# Editing a Nanobody Against a Cyanobacterial Dehydratase

Target, a putative pterin-4-alpha-carbinolamine dehydratase from an unclassified cyanobacterium (possibly one domain of it): MADPSTPTAPMTPMTPMSREAVASALEALPDWQLDTSQGADALTRTTTFATFLTAIAFVNALAHAAERQDHHPDIAIRYHRVTLRYWTHRAKGVTALDFKGAQEAEGLIDAFQKRGLQPPE

Starting nanobody, numbered sequentially along the chain rather than by an antibody scheme: QVQLQESGGGLVQAGDSLRLSCAASGRTFNIFMMGWFRQAPGKEREFVAASGLITFYADSVKGRFTISRNNAKNTVYLQMNSLKPEDTAVYYCVAVELVYDSSGRLVLGGVYWGQGTQVTVSS

Backbone model:
Amino acid sequence: MADPSTPTAPMTPMTPMSREAVASALEALPDWQLDTSQGADALTRTTTFATFLTAIAFVNALAHAAERQDHHPDIAIRYHRVTLRYWTHRAKGVTALDFKGAQEAEGLIDAFQKRGLQPPE
Amino acid sequence: QVQLQESGGGLVQAGDSLRLSCAASGRTFNIFMMGWFRQAPGKEREFVAASGLITFYADSVKGRFTISRNNAKNTVYLQMNSLKPEDTAVYYCVAVELVYDSSGRLVLGGVYWGQGTQVTVSS
Repeated sequence: MADPSTPTAPMTPMTPMSREAVASALEALPDWQLDTSQGADALTRTTTFATFLTAIAFVNALAHAAERQDHHPDIAIRYHRVTLRYWTHRAKGVTALDFKGAQEAEGLIDAFQKRGLQPPE
Repeated sequence: QVQLQESGGGLVQAGDSLRLSCAASGRTFNIFMMGWFRQAPGKEREFVAASGLITFYADSVKGRFTISRNNAKNTVYLQMNSLKPEDTAVYYCVAVELVYDSSGRLVLGGVYWGQGTQVTVSS
């Protein structure tokens, strides 16, 4: 039996990570950046795939992973180019959920860039 | 392994409709995206439409083509309306598999292509 209700005894408000903590954690994700320009801090990465089909396949794979995690990035697609932004709305900034999302996205980016989607010869 | 079988191609006149089908068989439970690509004579293979959690269309077919799936039959369809001579091409089905690797990460598995079905639209 699932109860989607609010917490029964809130301890503290949802608090984003400090920028120092984010900078430290980003050492493990060198292709990601902290974006402070949009009101709330976010983790961002832009990457380019070999083809439009590969970019679309990546976005579908990422969406599938985001549904499983119940945590969704902002996704912007321009042909082969995909920009991801992870932030936690209720924290108005970056949390551990955003790093988990970025790590999953990093793995998918690597897989789709190395293998690509190539028609048979 | 996954096998793809296209059907539904043919010769039609401009303004006509066709419906393409692509049935997937084999180990299909990890297929997360299916779609259509086409190749006209003398041109590079180009994206047409894809259906997964998110659906995409090439600009050249938006409003005329509709992709849909029957997950129970592991089949993707492309309904092509208001066909133009420019739609003449071999249409290829594609299916994309995701798998978990040994570390528990979700990664690209296989990419599977059909052998294609010819669509010819005469003016």

Every structure and every outcome below is a computed prediction; none of the binding has been measured in an assay.

1. The first variant is I54N, a swap in CDR2 of the binder. In the starting design, the backbone of I54 hydrogen-bonds to the target's N60, and its side chain packs against A63; both target residues lie in a helix. The swap is predicted to be very harmful, and the starting design stays the incumbent. The model finds no dependable placement for N54, so there are no new contacts to compare. A likely reason is polarity: asparagine offers an amide where isoleucine offered a greasy side chain to A63.

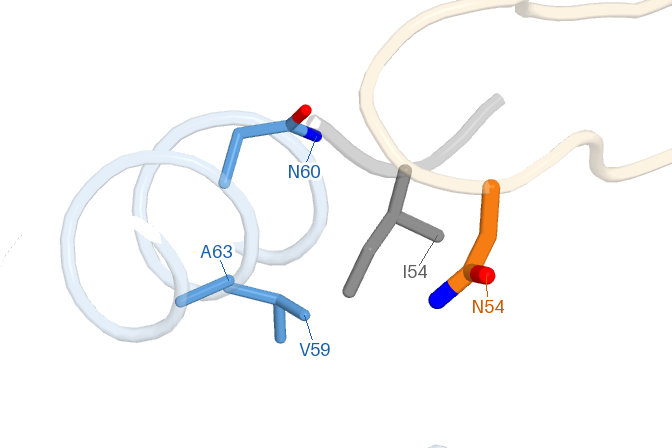
Close-up of I54N, with the old side chain in gray, the new one in orange and the target's V59, N60 and A63 in blue. Each close-up shows one of several predicted models, with close polar atoms joined by dashes; the text follows the consensus of the predictions, so the two can differ.

2. The next variant makes two swaps in CDR3, V99T and L108A. V99 has no steady contact with the target. L108 packs on F112, R115 and L117, and its backbone hydrogen-bonds to R115. The pair scores above the incumbent and replaces it, so T99 and A108 are carried forward. The gain doesn't come with more contacts: T99 still touches nothing steadily, and A108 only grazes R115. Elsewhere, the binder's R45 loses its packing on P119, Y100 its packing on R68, and W113 its hydrogen bond to the backbone of Q118. The contacts therefore don't explain the improvement, and nothing here shows which swap is responsible.

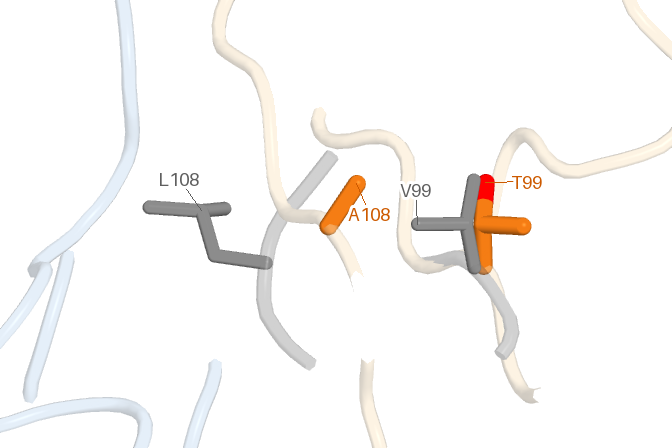
Close-up of V99T and L108A, with the old binder laid onto the new pose and no target residue close enough to be drawn.

3. V96L lengthens a CDR3 side chain by one carbon. In the incumbent, V96 packs on L117, in a loop of the target. The variant is inferior by the score, and V96 is kept. Yet L96 still packs on L117 and adds the helix residue A57, so the contact list alone would suggest a gain. It doesn't account for the loss. One possibility is that the larger side chain crowds its surroundings, but this is only an inference.

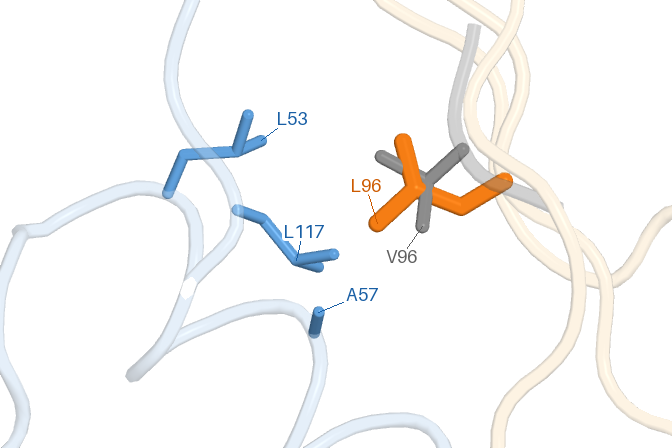
Close-up of V96L, with the target's L53, A57 and L117 drawn.

4. Two CDR2 swaps come together here, G52V and F56L. G52 lightly brushes N60, while F56 packs on I56 and V59 of a target helix and on I77 of a neighboring strand. The calculation strongly disfavors the double variant, which is set aside. Neither new side chain can be placed reliably. Leucine is still hydrophobic but lacks the aromatic ring of phenylalanine, and valine adds bulk where glycine had no side chain. Either change could contribute, and this variant can't divide the blame.

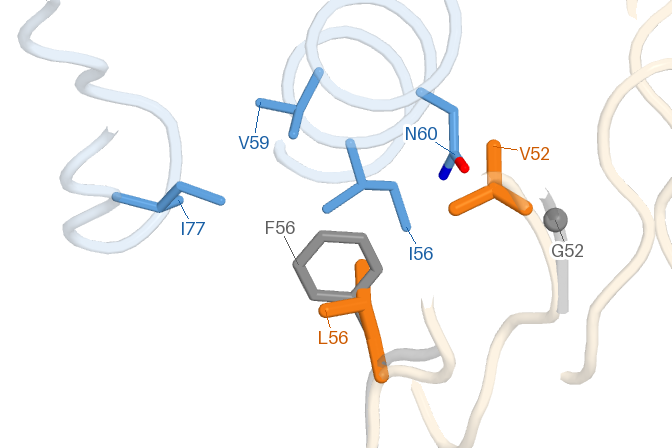
Close-up of G52V and F56L, with the variant laid onto the earlier design's pose and the target's I56, V59, N60 and I77 drawn.

5. G109T puts a branched, polar side chain on a CDR3 glycine. In the incumbent, the backbone of G109 hydrogen-bonds with the backbone of Q118, in a target loop. Predicted binding is far weaker with threonine, and G109 remains. The model gives no trustworthy contacts for T109. Glycine is the smallest and most flexible residue, so the added bulk may prevent the backbone from keeping its place beside the loop.

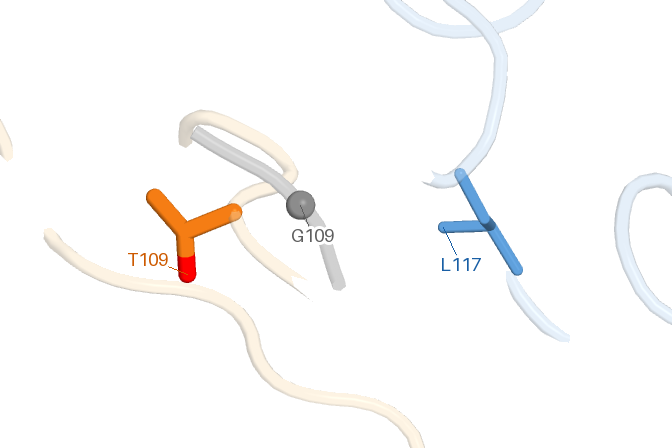
Close-up of G109T, with the variant laid onto the earlier design's pose and the target's L117 drawn.

6. G109A tests the same position with the smallest possible side chain, a single methyl group. The residue being replaced still has its backbone-to-backbone hydrogen bond with Q118. The variant scores below the incumbent, though the drop is less severe than with threonine, and glycine is kept again. A109 makes only a faint contact with L117, and the bond with Q118 is gone. Even a methyl group seems to be unwelcome here, perhaps because it limits the freedom that glycine gives the backbone.

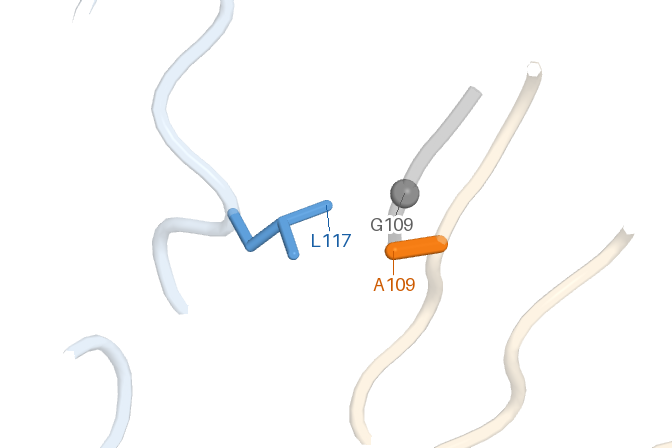
Close-up of G109A, with the target's L117 drawn.

7. F56I returns to CDR2 with a single swap. F56 packs on I56, V59 and I77, a hydrophobic patch of the target. The swap is predicted to be very harmful, so F56 stays. I56 of the binder, not to be confused with the target's own I56, has no reliable placement. Isoleucine is as greasy as this patch would seem to want, so hydrophobic character alone is evidently not enough. The likely shortfall is the size and flat aromatic shape of phenylalanine, a reading that also agrees with the earlier double variant containing L56.

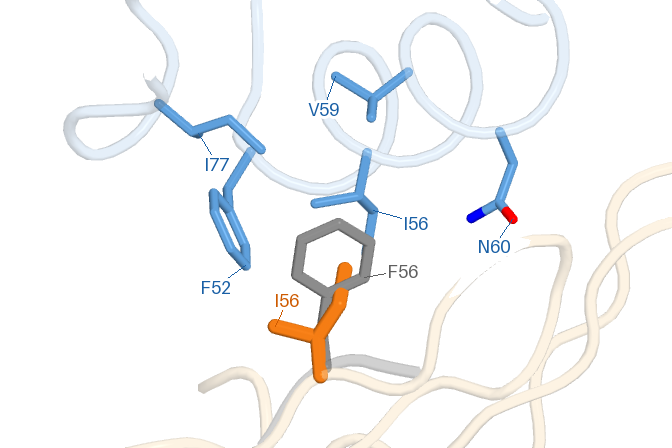
Close-up of F56I, with the variant laid onto the earlier design's pose and the target's F52, I56, V59, N60 and I77 drawn.

8. M33E replaces a hydrophobic CDR1 side chain with a negatively charged one. M33 packs on I56, A57 and N60 along a target helix. The variant is far inferior by the score, and methionine is retained. No credible set of contacts emerges for E33. The probable reason is charge: glutamate would have to give up water to sit against I56 and A57, which offer it nothing polar in return from their side chains.

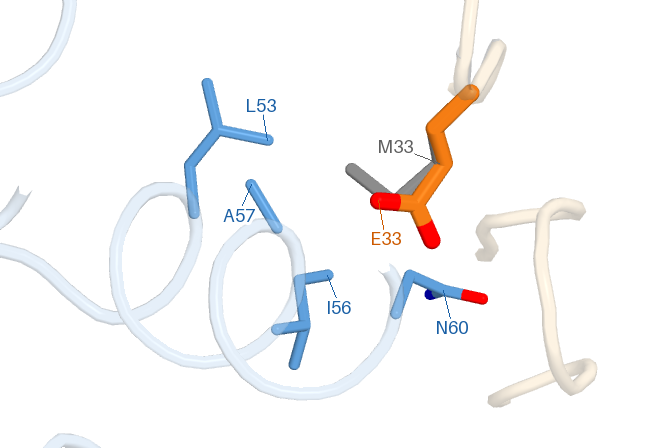
Close-up of M33E, with the target's L53, I56, A57 and N60 drawn.

9. F32L, also in CDR1, exchanges an aromatic ring for a smaller, branched aliphatic chain. F32 packs on A61 and H64 of the target. The swap is predicted to be helpful, and L32 joins T99 and A108 in the incumbent. L32 keeps A61, gives up H64 and gains A57 and N60, so it now lies against a different part of the same helix. The smaller side chain may fit more closely among the small alanines there.

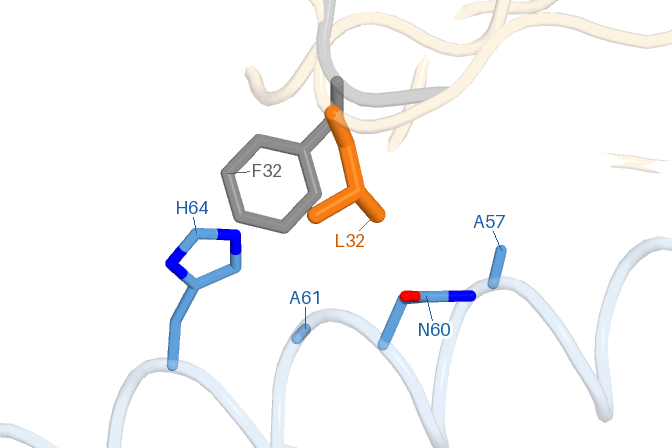
Close-up of F32L, with the target's A57, N60, A61 and H64 drawn.

10. I54P revisits the CDR2 position from the opening trial. I54 still bonds through its backbone to N60 and packs on A63. Proline is strongly disfavored by the calculation, and isoleucine holds its place. The model doesn't settle on contacts for P54. Unlike asparagine, proline is not polar in its side chain, but its ring stiffens the backbone and removes the backbone N–H. Either effect could upset a position that relies on its backbone as well as its side chain.

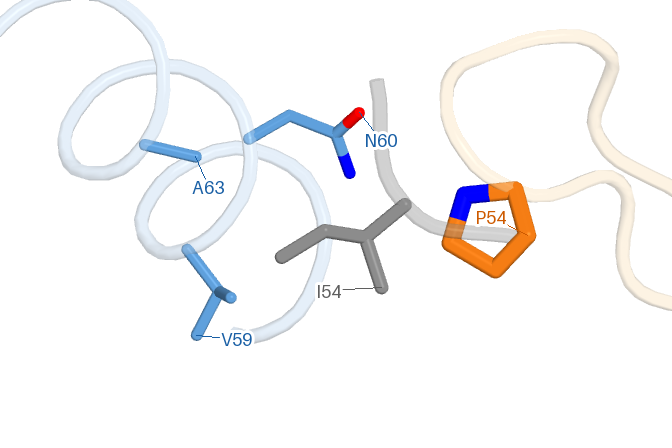
Close-up of I54P, with the target's V59, N60 and A63 drawn.

11. G109N places a polar amide side chain on the CDR3 glycine, whose backbone is bonded to that of Q118. The variant is inferior by the score, and G109 survives once more. This time the new residue does find partners: the N109 side chain hydrogen-bonds to the backbone of G116 and packs on L117. These contacts evidently don't make up for what is lost, including the backbone bond with Q118. With threonine, alanine and asparagine all scoring lower, the common factor is probably the loss of glycine itself.

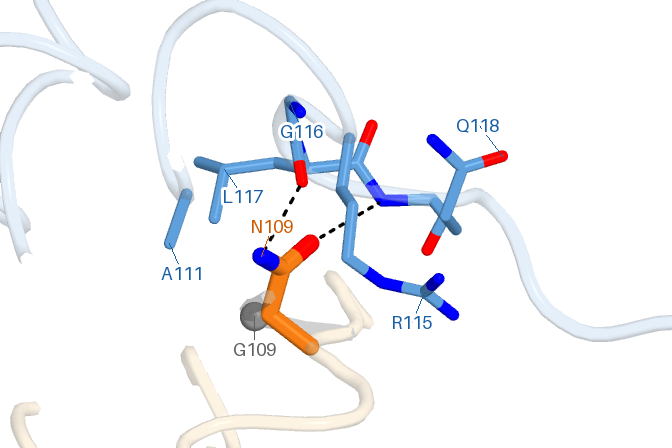
Close-up of G109N, with the target's A111, R115, G116, L117 and Q118 drawn.

12. M33Y and V107W enlarge two side chains at once, one in CDR1 and one in CDR3. M33 now packs on I56 and A57, and V107 packs on R115. Predicted binding is far weaker, and the incumbent is unchanged. Neither Y33 nor W107 has a dependable position against the target. Both swaps add a bulky aromatic ring, so crowding is a plausible cause, but the pair doesn't reveal whether one swap or both do the damage.

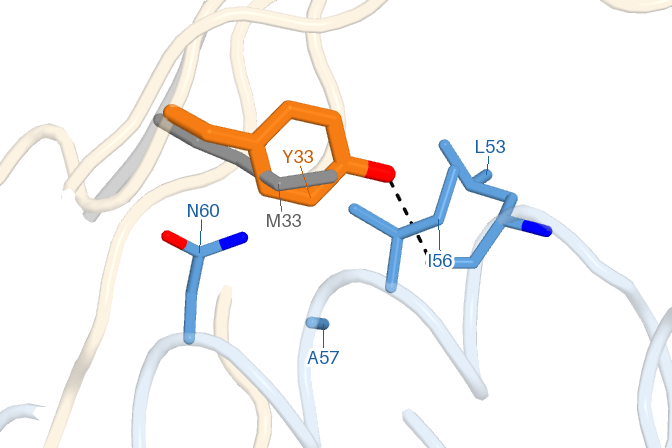
Close-up of M33Y, with the target's L53, I56, A57 and N60 drawn.

13. L98R puts a long, positively charged side chain in CDR3, where L98 packs on the target's F112. The swap is predicted to be very harmful, and L98 is kept. The contacts of R98 can't be read with any confidence. Leucine is a natural neighbor for the greasy ring of F112, whereas arginine brings a charge that must be kept solvated or paired, which is the likeliest reason for the loss.

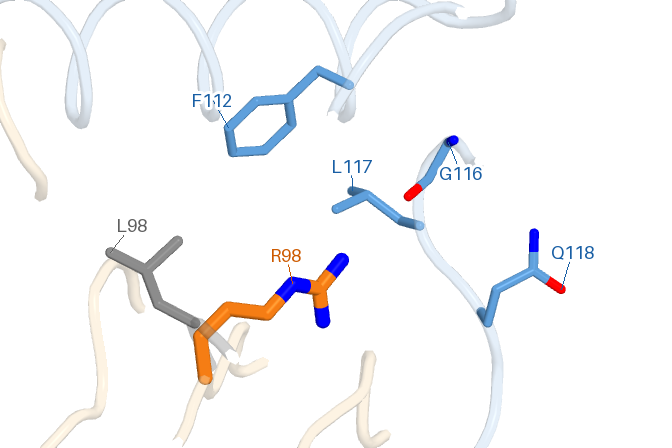
Close-up of L98R, with the variant laid onto the earlier design's pose and the target's F112, G116, L117 and Q118 drawn.

14. L106P introduces a rigid proline into CDR3. L106 packs on A111 and F112 in a target helix. The variant is superior by the score and becomes the incumbent, now carrying T99, A108, L32 and P106. The whole pose shifts: P106 packs on H64 and A65 instead. R45 gains packing on P120, R105 gains packing on G107, and the backbone of G104 bonds to R68. In exchange, V96 leaves L53, and G109 and V111 lose their backbone bonds with Q118. Proline may favor a loop shape that suits this new arrangement.

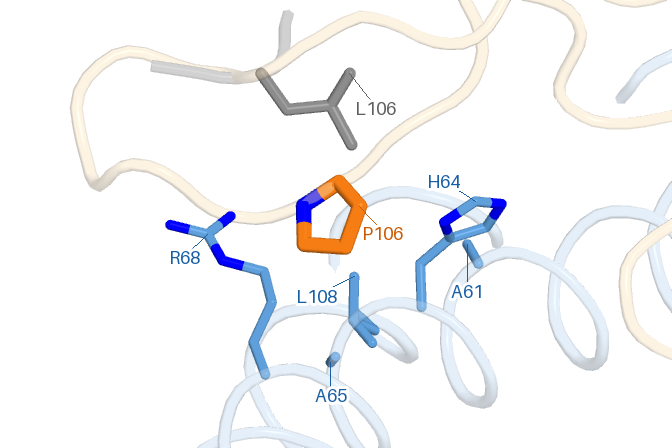
Close-up of L106P, with the old binder laid onto the new pose and the target's A61, H64, A65, R68 and L108 drawn.

15. G110A adds a methyl group to the glycine next to G109. G110 only skims R115. The swap is predicted to be harmless, scoring level with the incumbent, so G110 is retained. A110 skims R115 just as lightly, while the binder's R105 picks up packing on E104, a residue of opposite charge. That extra contact brings no visible benefit. Having so little contact with the target may be why this position tolerates the change.

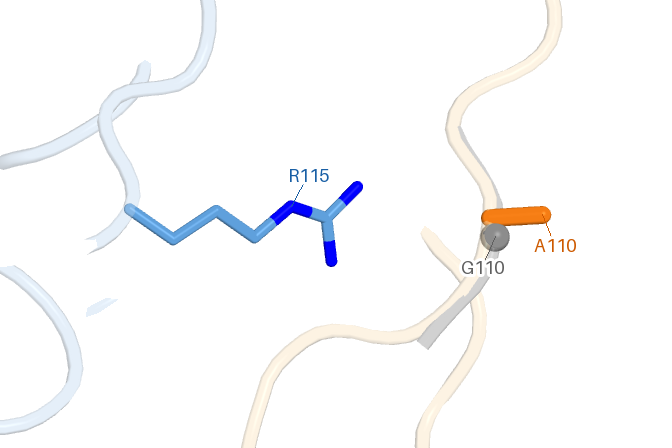
Close-up of G110A, with the target's R115 drawn.

16. L32R and A108W alter two positions that were changed earlier. L32 packs on A57, N60 and A61; A108 packs on F112 and L117 and bonds through its backbone to R115. The double variant scores far below the incumbent and is dropped. Neither new side chain can be located reliably. Arginine brings charge to an alanine-rich surface, and tryptophan brings great bulk where alanine is small. Both are reasonable suspects, but they are not separated here.

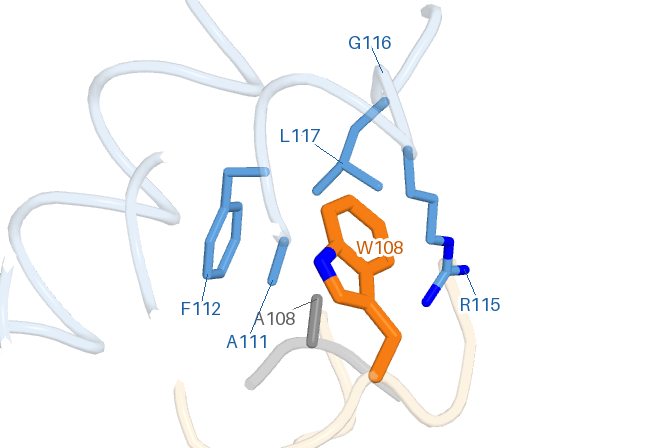
Close-up of A108W, with the variant laid onto the earlier design's pose and the target's A111, F112, R115, G116 and L117 drawn.

The overall best is therefore the variant from trial 14, which differs from the start by F32L, V99T, L106P and L108A and scores far above it: QVQLQESGGGLVQAGDSLRLSCAASGRTFNILMMGWFRQAPGKEREFVAASGLITFYADSVKGRFTISRNNAKNTVYLQMNSLKPEDTAVYYCVAVELTYDSSGRPVAGGVYWGQGTQVTVSS

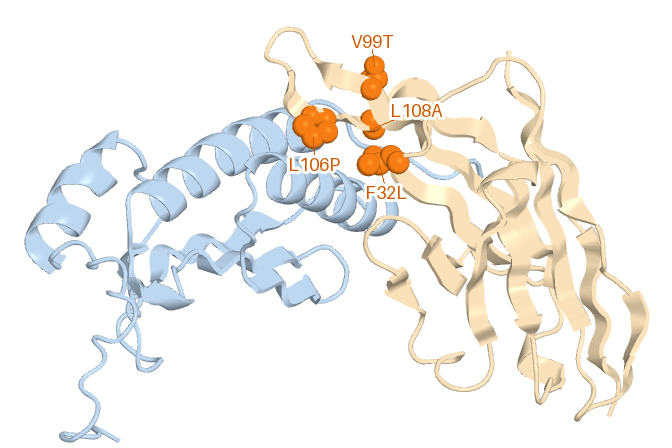
The whole final complex, with the target in pale blue, the binder in pale orange and the side chains that differ from the start as orange spheres.

What this target wants, as far as the predictions show, is a mostly hydrophobic binder surface laid along the helix from I56 to H64, with CDR3 reaching F112 and the loop at R115 and L117. In CDR2, the predictions favor isoleucine at 54, where both a polar side chain and proline fail, and phenylalanine at 56, where a merely greasy replacement falls short. In CDR1, they favor leucine over phenylalanine at 32 and an uncharged, hydrophobic methionine at 33; tyrosine at 33 looks doubtful, but was tried only alongside another swap.

In CDR3, leucine at 98 suits the hydrophobic surroundings better than arginine, and valine at 96 is preferred to leucine for reasons the contacts don't show. Glycine at 109 outscores all three replacements, though these were tried before the pose shifted. Proline at 106 helps, while glycine or alanine serves equally well at 110. Alanine at 108 belongs to a favorable pair with T99, so its own share is unknown. Above all, the predictions advise against putting charge on the hydrophobic contact positions, and against counting contacts as a substitute for fit: some variants gain contacts and still score lower.